The surface this binder covers, on an archaeal cysteine methyltransferase, is made of helices and the loops beside them. Arginines and lysines stand along it, among serines, glycines and a few aromatic rings. The binder is a helical miniprotein of 64 residues.

Target sequence: MSANKKQKVKEKVYFFLKKIPKGKVTTYKAIANACNISPRQVGKILSENPYYNVPCHRVVRSDGNVGGFTWEEKQNQKKKITLLKKEGVNIKGKKILNFKQVFLYP

Starting binder: QRYAHYVDGAMEDLEDIYERHGRPFEPEAARLLAEARAVARSSPDPAQGLDRLVDRVEEELARQ

Co-folded model of the target and the binder:
């Protein structure tokens, strides 16, 4: 895949993710389908995200598991859970309680 | 390093692979997550390491 194509895909992922509002979540699979790439590629793009205004903490696993998060170049699932709870997402342990109600397909 | 999202993306791929092969994913999820995290931490190229893990699992399921 050319460098220009890789950059266009990244921008598409960021574009869709910016549409997920506070209190809602999406999944790696949902973004992957919207961008015609694999969930692994979505995960890589989000891991490399340099932009603070792209809400990658709102991307979770399809089974409702919150998953991992990088904050200040460190893994920090607790920060992800804290951010989601502050935005109104109900979480018990590492699972979103009303996942189907808060899930948005981008 | 900073590949937490890639690990979760790989887990979504693995769940999809199990589904396509008619195999239950949930009993394997914890083991696969631990393996994916270990691969991401230890590989010189974590993305390539995770890609190899996903491919290996699919090959194993295809032999069933």
């Amino acid at each position: 895949m050319s460098a220009n194509k890789k950059q266009k895909v990244k921008e598409k992922v960021y574009f869709f993710l910016k549409k997920i509002p506070k209190g809602k979540v999406t999944t790696y699979k949902a973004i992957a389908n919207a961008c015609n790439i694999s969930p692994r590629q979505v995960g890589k793009i989000l891991s490399e995200n340099p932009y603070y205004n792209v809400p990658c903490h709102r991307v979770v696993r399809s089974d409702g598991n919150v998953g991992g998060f990088t904050w200040e170049e460190k893994q920090n699932q607790k920060k992800k859970i804290t951010l989601l709870k502050k935005e109104g997402v109900n979480i018990k342990g590492k699972k979103i309680l009303n996942f189907k109600q808060v899930f948005l397909y981008p | 390093q900073r590949y937490a999202h890639y690990v979760d993306g790989a887990m979504e791929d693995l769940e999809d692979i199990y589904e396509r092969h008619g195999r239950p994913f949930e009993p394997e999820a914890a083991r696969l997550l631990a393996e994916a995290r270990a691969v991401a931490r230890s590989s010189p190229d974590p993305a390539q390491g995770l890609d190899r893990l996903v491919d290996r699992v699919e090959e194993e399921l295809a032999r069933q």

All structures and outcomes described here are computed predictions, and none has been measured in an experiment.

At the outset, the binder lays its opening loop and first helix across target Y28, K29, P39, R40, R61 and S62, while its third helix also reaches R40. Each variant is made from the best design so far, the incumbent, and compared with it.

The first variant combines Y6R and A10S in the first helix. Binder Y6 rests against target R40 and K44, and A10 grazes R40. Under this pair, predicted affinity goes down. The new arginine forms a salt bridge with target E48 and a hydrogen bond with S47, but lies near the like charge of K44. The serine settles against target R40, which loses its packing with binder D51. Either replacement could be responsible, and neither is kept.

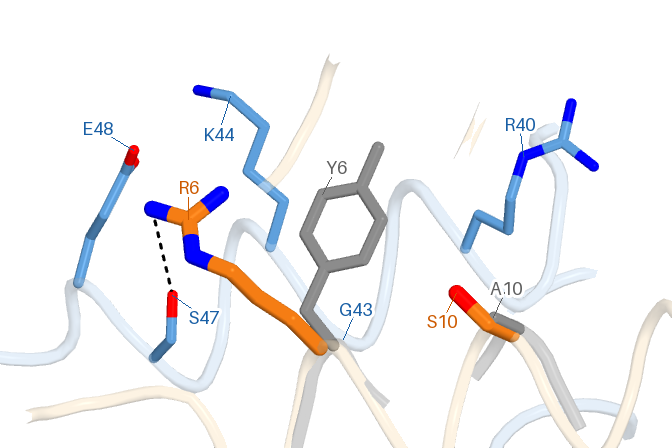
Y6R and A10S beside target R40, K44, S47 and E48, with old side chains gray, new ones orange and target residues blue. The close-ups each come from a single predicted structure, whose polar contacts are dashed; the text goes by what most predictions agree on, which may be fewer bonds.

M11A shortens a first-helix side chain that leans on target R61. Applied to this binder, it yields a design predicted to be about equivalent to the incumbent, which stays. Alanine still touches R61, suggesting that the rest of the methionine adds little.

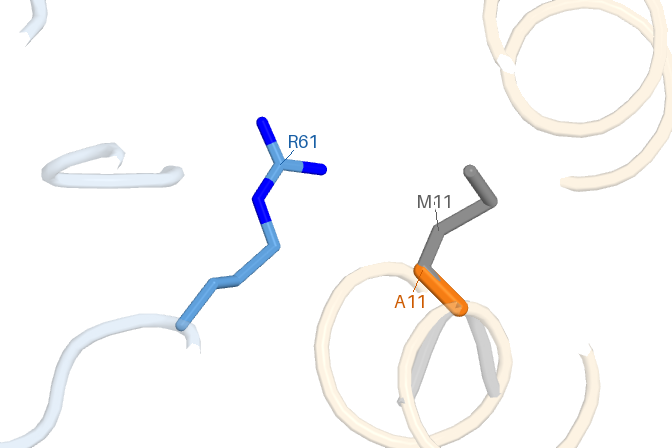
M11A beside target R61.

D8M and M11K change two neighbours of target R61. Binder D8 also touches target G67 and hydrogen-bonds to Y28 and the backbone of G68. The pair is flagged for a large predicted loss of affinity, and the binder can no longer be placed reliably. Methionine cannot reproduce the aspartate's bonds, and lysine brings positive charge toward an arginine, so both are plausible causes.

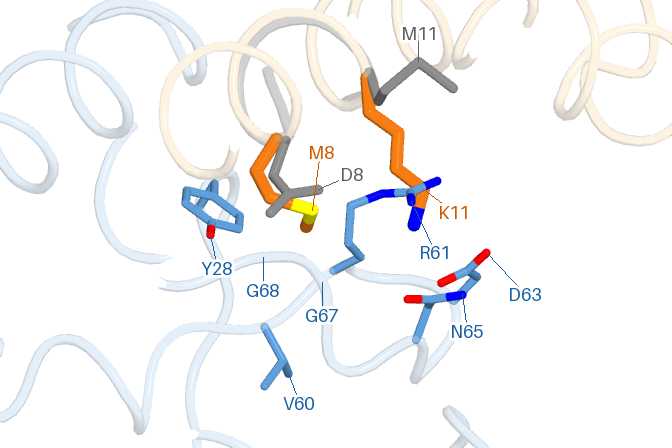
D8M and M11K, laid onto the incumbent's pose, near target Y28, R61, G67 and G68.

E12Q turns a first-helix acid into an amide. Binder E12 lies among target Y28, P39, R61 and S62, hydrogen-bonding to the S62 side chain and the backbones of K29 and S62. Under E12Q, modelled affinity falls. Glutamine keeps the bonds to S62 but loses the K29 backbone bond and the contacts with Y28 and R61. The site probably prefers a carboxylate, whose two oxygens both accept hydrogen bonds.

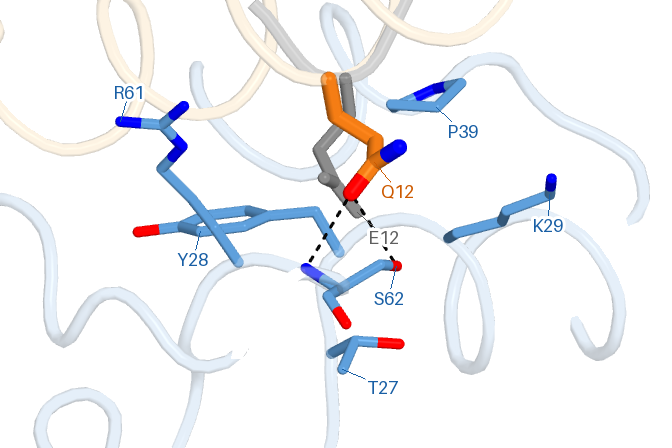
E12Q among target Y28, K29, P39, R61 and S62.

A10L and E12K enlarge the alanine that skims target R40 and reverse the charge bonded to target K29 and S62. Together they yield a looser binder in the prediction. Leucine meets R40, while lysine touches K29 and P39 but makes none of the glutamate's hydrogen bonds. This agrees with a preference for an acid at position 12, although the leucine's share is unknown.

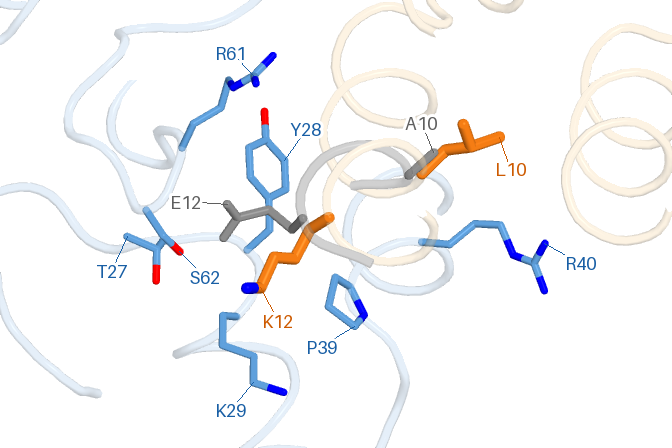
E12K and A10L near target Y28, K29, P39, R40 and S62.

H5T and E12D shorten two side chains. Binder H5, in the opening loop, hydrogen-bonds to target Y28 and touches G43, L46, S47 and C56, while E12 bridges target K29 and S62. The prediction flags a gain in affinity, and this variant becomes the incumbent. Threonine bonds to the backbone of target G43. Aspartate preserves the glutamate's hydrogen bonds, and binder E15 gains one to target S62. A shorter acid may make the same bonds with less flexibility to give up, but the credit cannot be divided between the replacements.

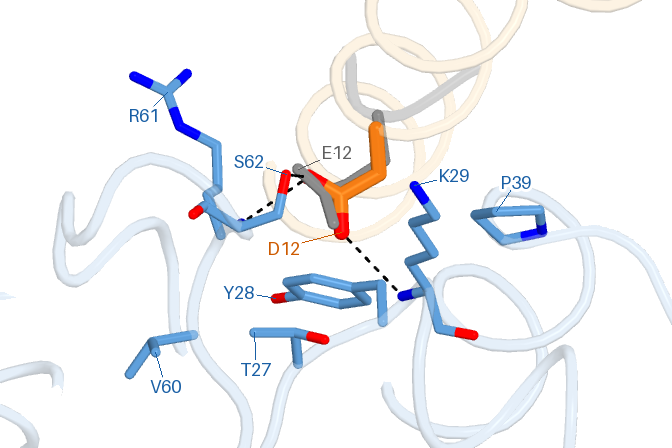
E12D among target Y28, K29, P39, R61 and S62.

E15P replaces the first-helix glutamate that now bonds to target S62. Under this replacement, computed affinity goes down. Proline makes no lasting contact with the target, and binder D13 loses its bond to the backbone of target R40. Lacking an amide hydrogen, proline may distort the helix that presents the binder's acids.

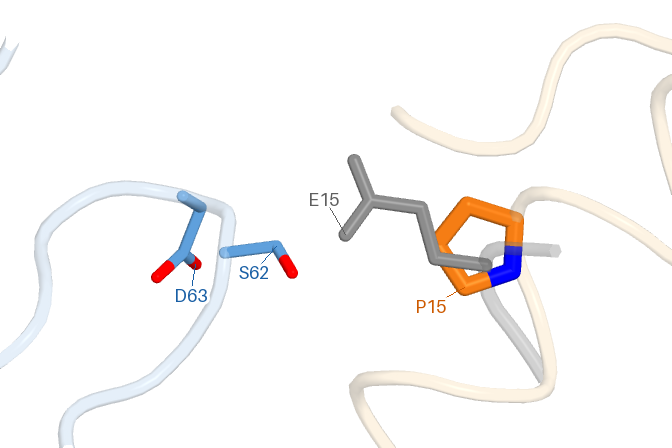
E15P near target S62 and D63.

D12T comes with V54Y. Binder D12 bonds to target K29 and S62, and binder V54, in the third helix, rests on target R40. The pair is predicted to yield a far looser binder, with no dependable bound arrangement. Removal of the carboxylate is a likely cause, though a bulky tyrosine could also crowd R40.

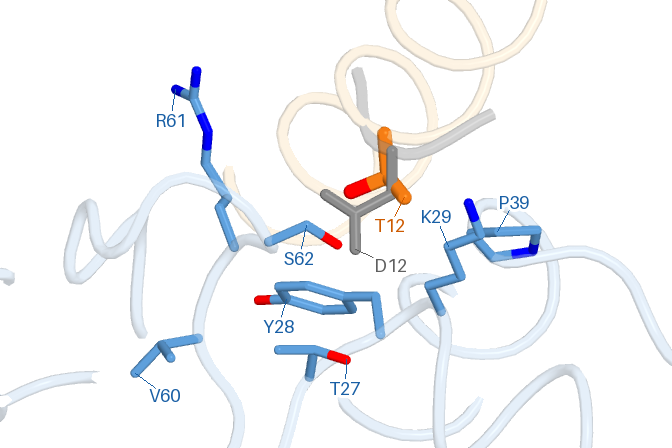
D12T with target Y28, K29, P39, R61 and S62.

E15D and L33I alter the glutamate bonded to target S62 and a second-helix leucine that only brushes target R61. The flag here is for a large loss of predicted affinity. The binder's placement becomes uncertain, so contacts offer no explanation. Both new residues favor helices less than those they replace, which may matter despite their chemical similarity.

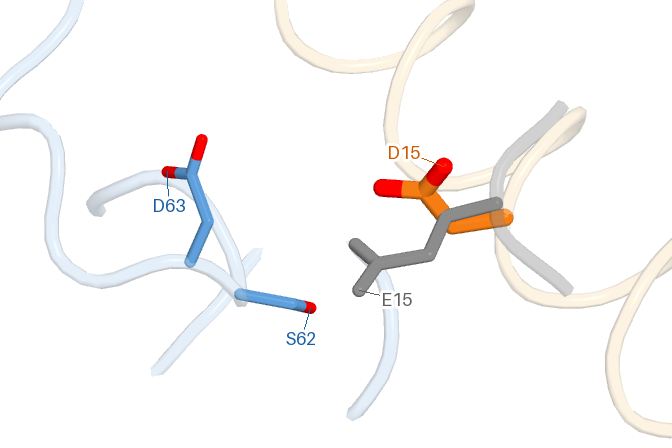
E15D with target S62 and D63.

D8S puts a small hydroxyl in place of the acid lying against target Y28, R61 and G67. Under D8S, affinity is expected to drop. Serine still touches Y28 and R61 and bonds to the backbone of target G68, but the Y28 hydrogen bond and the G67 contact disappear. The aspartate's reach and its negative charge beside R61 probably both count.

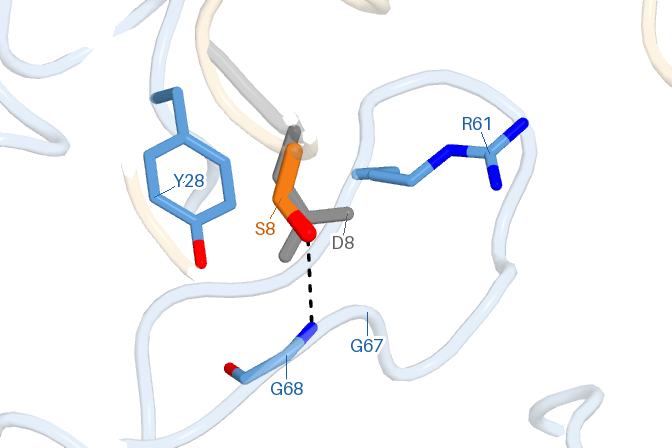
D8S among target Y28, R61, G67 and G68.

Y6R returns, now with R37E. Binder Y6 rests on target K44, while R37, in the second helix, has no regular partner on the target. These replacements yield a tighter predicted binder, and both are carried forward. Arginine keeps the K44 contact and hydrogen-bonds to target S47, binder T5 gains contacts with target L46 and S47, and E37 stays unengaged. R37E may improve the charge match to this basic surface. Since Y6R was earlier part of a losing pair, its value may depend on its companions.

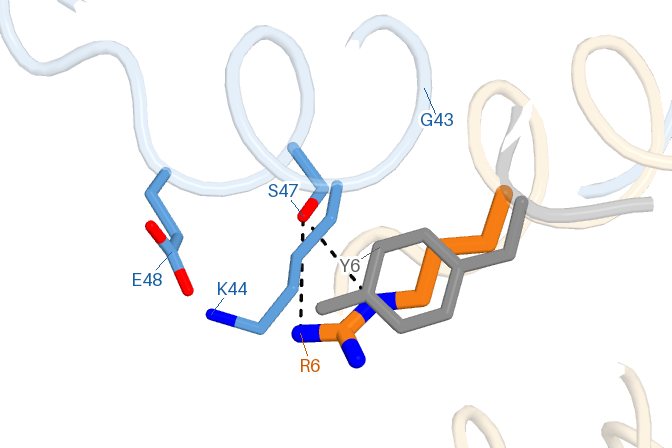
Y6R beside target G43, K44, S47 and E48.

D12H places a ring where the binder's aspartate now bonds to the backbones of target Y28, K29 and S62 and to the S62 hydroxyl. It is flagged for a steep fall in predicted affinity, and no trustworthy pose emerges. Histidine is larger and mostly neutral, and probably cannot satisfy this close group of hydrogen-bond donors.

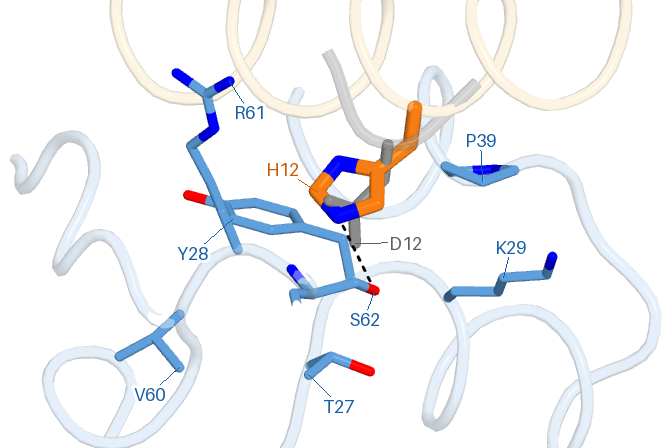
D12H with target Y28, K29, P39, R61 and S62.

A34D adds an acid to the second helix, at a position with no sustained target contact. Under A34D, predicted affinity goes up, and the variant takes over as incumbent. The aspartate finds no partner either, but the binder shifts. Its Y3 gains contacts with target C56 and H57, its R2 makes a backbone hydrogen bond with target N76, and its T5 leaves target G43. The effect appears indirect, perhaps through overall charge or the seating of the helices.

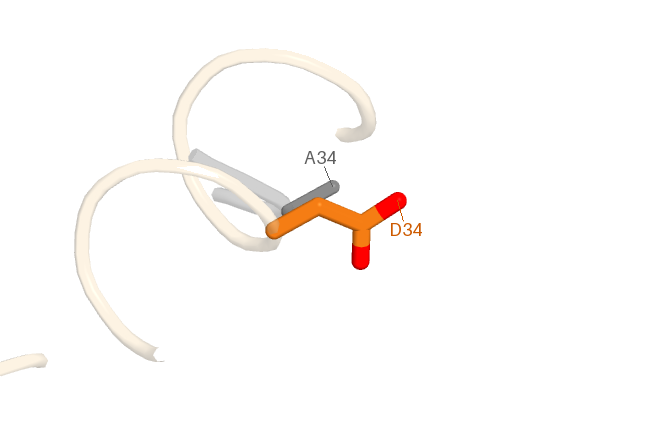
A34D, with no target residue near enough to be drawn.

D8N and D13M remove two first-helix charges. Binder D8 now forms a salt bridge with target R61, while D13 touches target P39 and engages both the side chain and the backbone of R40. The modelled result is a far looser binder whose position is unresolved. Loss of both salt bridges is a reasonable explanation, though their separate costs cannot be read from this pair.

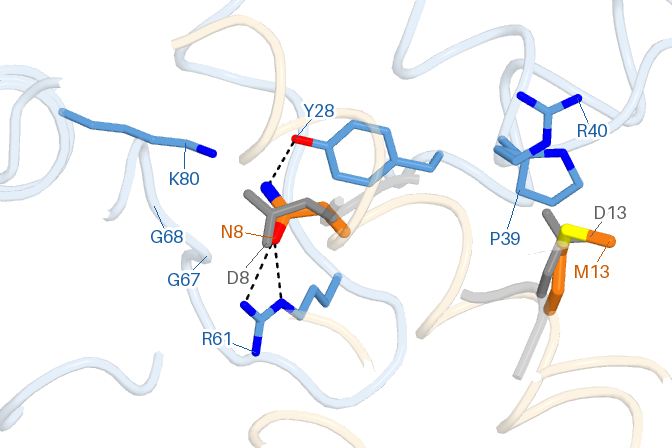
D8N and D13M with target Y28, P39, R40, R61 and G68.

T5H and D12E restore two starting residues. Binder T5 now touches target G68 and makes a backbone hydrogen bond with Y28, and D12 holds the backbones of target Y28, K29 and S62. The prediction flags a large loss of affinity. Histidine recovers its original contacts, but of those backbone bonds glutamate keeps only the one to S62, and binder Y3 loses contacts with target N76, K79 and K80. The larger residues seem to fit poorly with the arrangement the binder has since adopted.

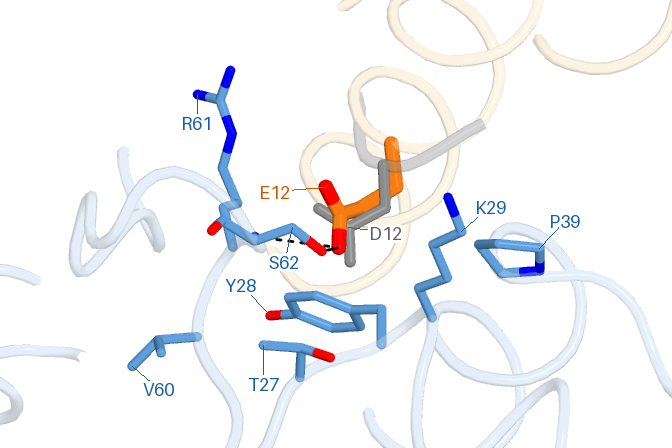
D12E among target Y28, K29, P39, R61 and S62.

D13P and D16M replace the first-helix acids paired with target R40 and K29, respectively. Under these replacements, computed affinity falls sharply, and the complex has no reliable geometry. Neither new residue can form a salt bridge, and proline may also bend the helix, so lost charge and disturbed shape cannot be told apart.

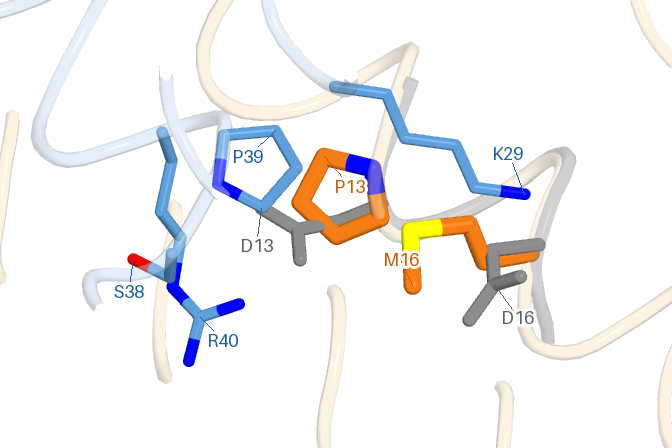
D13P and D16M, laid onto the incumbent's pose, near target K29, S38, P39 and R40.

D13S changes only the acid that touches target P39 and pairs with R40. It yields a much looser predicted binder. Serine retains the P39 contact and the bond to the R40 backbone, but loses the salt bridge and the packing against that arginine. Although some other contacts move too, this points to the charge pair as an important part of what binder D13 supplies.

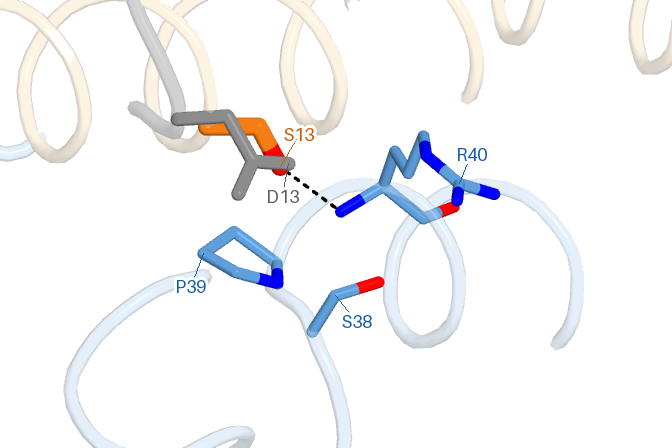
D13S beside target S38, P39 and R40.

R41A trims a second-helix arginine that lies against target W71. It is flagged for a large drop in predicted affinity. Alanine does not reach the tryptophan, and the contacts that arrived with A34D recede: binder Y3 leaves target C56 and H57, R2 loses its bond to target N76, and T5 returns to target G43. An arginine can lie favorably on an indole ring, and this one may help hold the shifted pose.

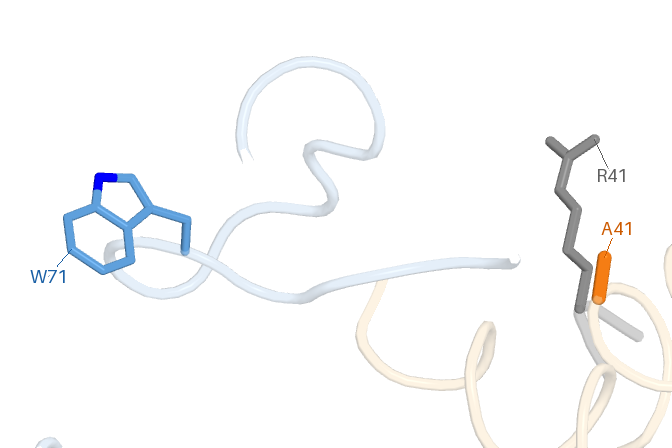
R41A beside target W71.

The best design is the incumbent established by A34D. It carries H5T, Y6R, E12D, A34D and R37E, and is predicted to bind far better than the starting binder, with a confidently modelled interface.

Final binder: QRYATRVDGAMDDLEDIYERHGRPFEPEAARLLDEAEAVARSSPDPAQGLDRLVDRVEEELARQ

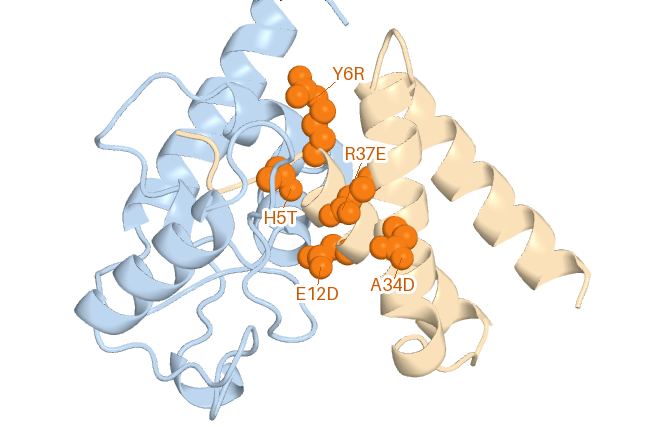
The final complex, with the target pale blue, the binder pale orange and side chains that differ from the start as orange spheres.

The predictions favor a binder that presents a row of acids from an intact first helix. Aspartate at position 8 suits target R61 and the G68 backbone, aspartate at 12 suits the backbones of target Y28, K29 and S62, and aspartate at 13 pairs with target R40. Binder D16 adds a salt bridge to target K29, though its contribution is never isolated. Position 11 is more permissive, with alanine serving about as well as methionine.

Around that row, the favored design has threonine at 5, arginine at 6 reaching target S47 and E48, tyrosine at 3 against target C56 and H57, and arginine at 41 on target W71. Acids at 34 and 37 accompany predicted gains without forming salt bridges to the target. The changes to avoid are neutral or positive residues in place of the central acids, even those that keep some hydrogen bonds, along with extra bulk at 12, proline in the first helix and loss of the long side chain at 41.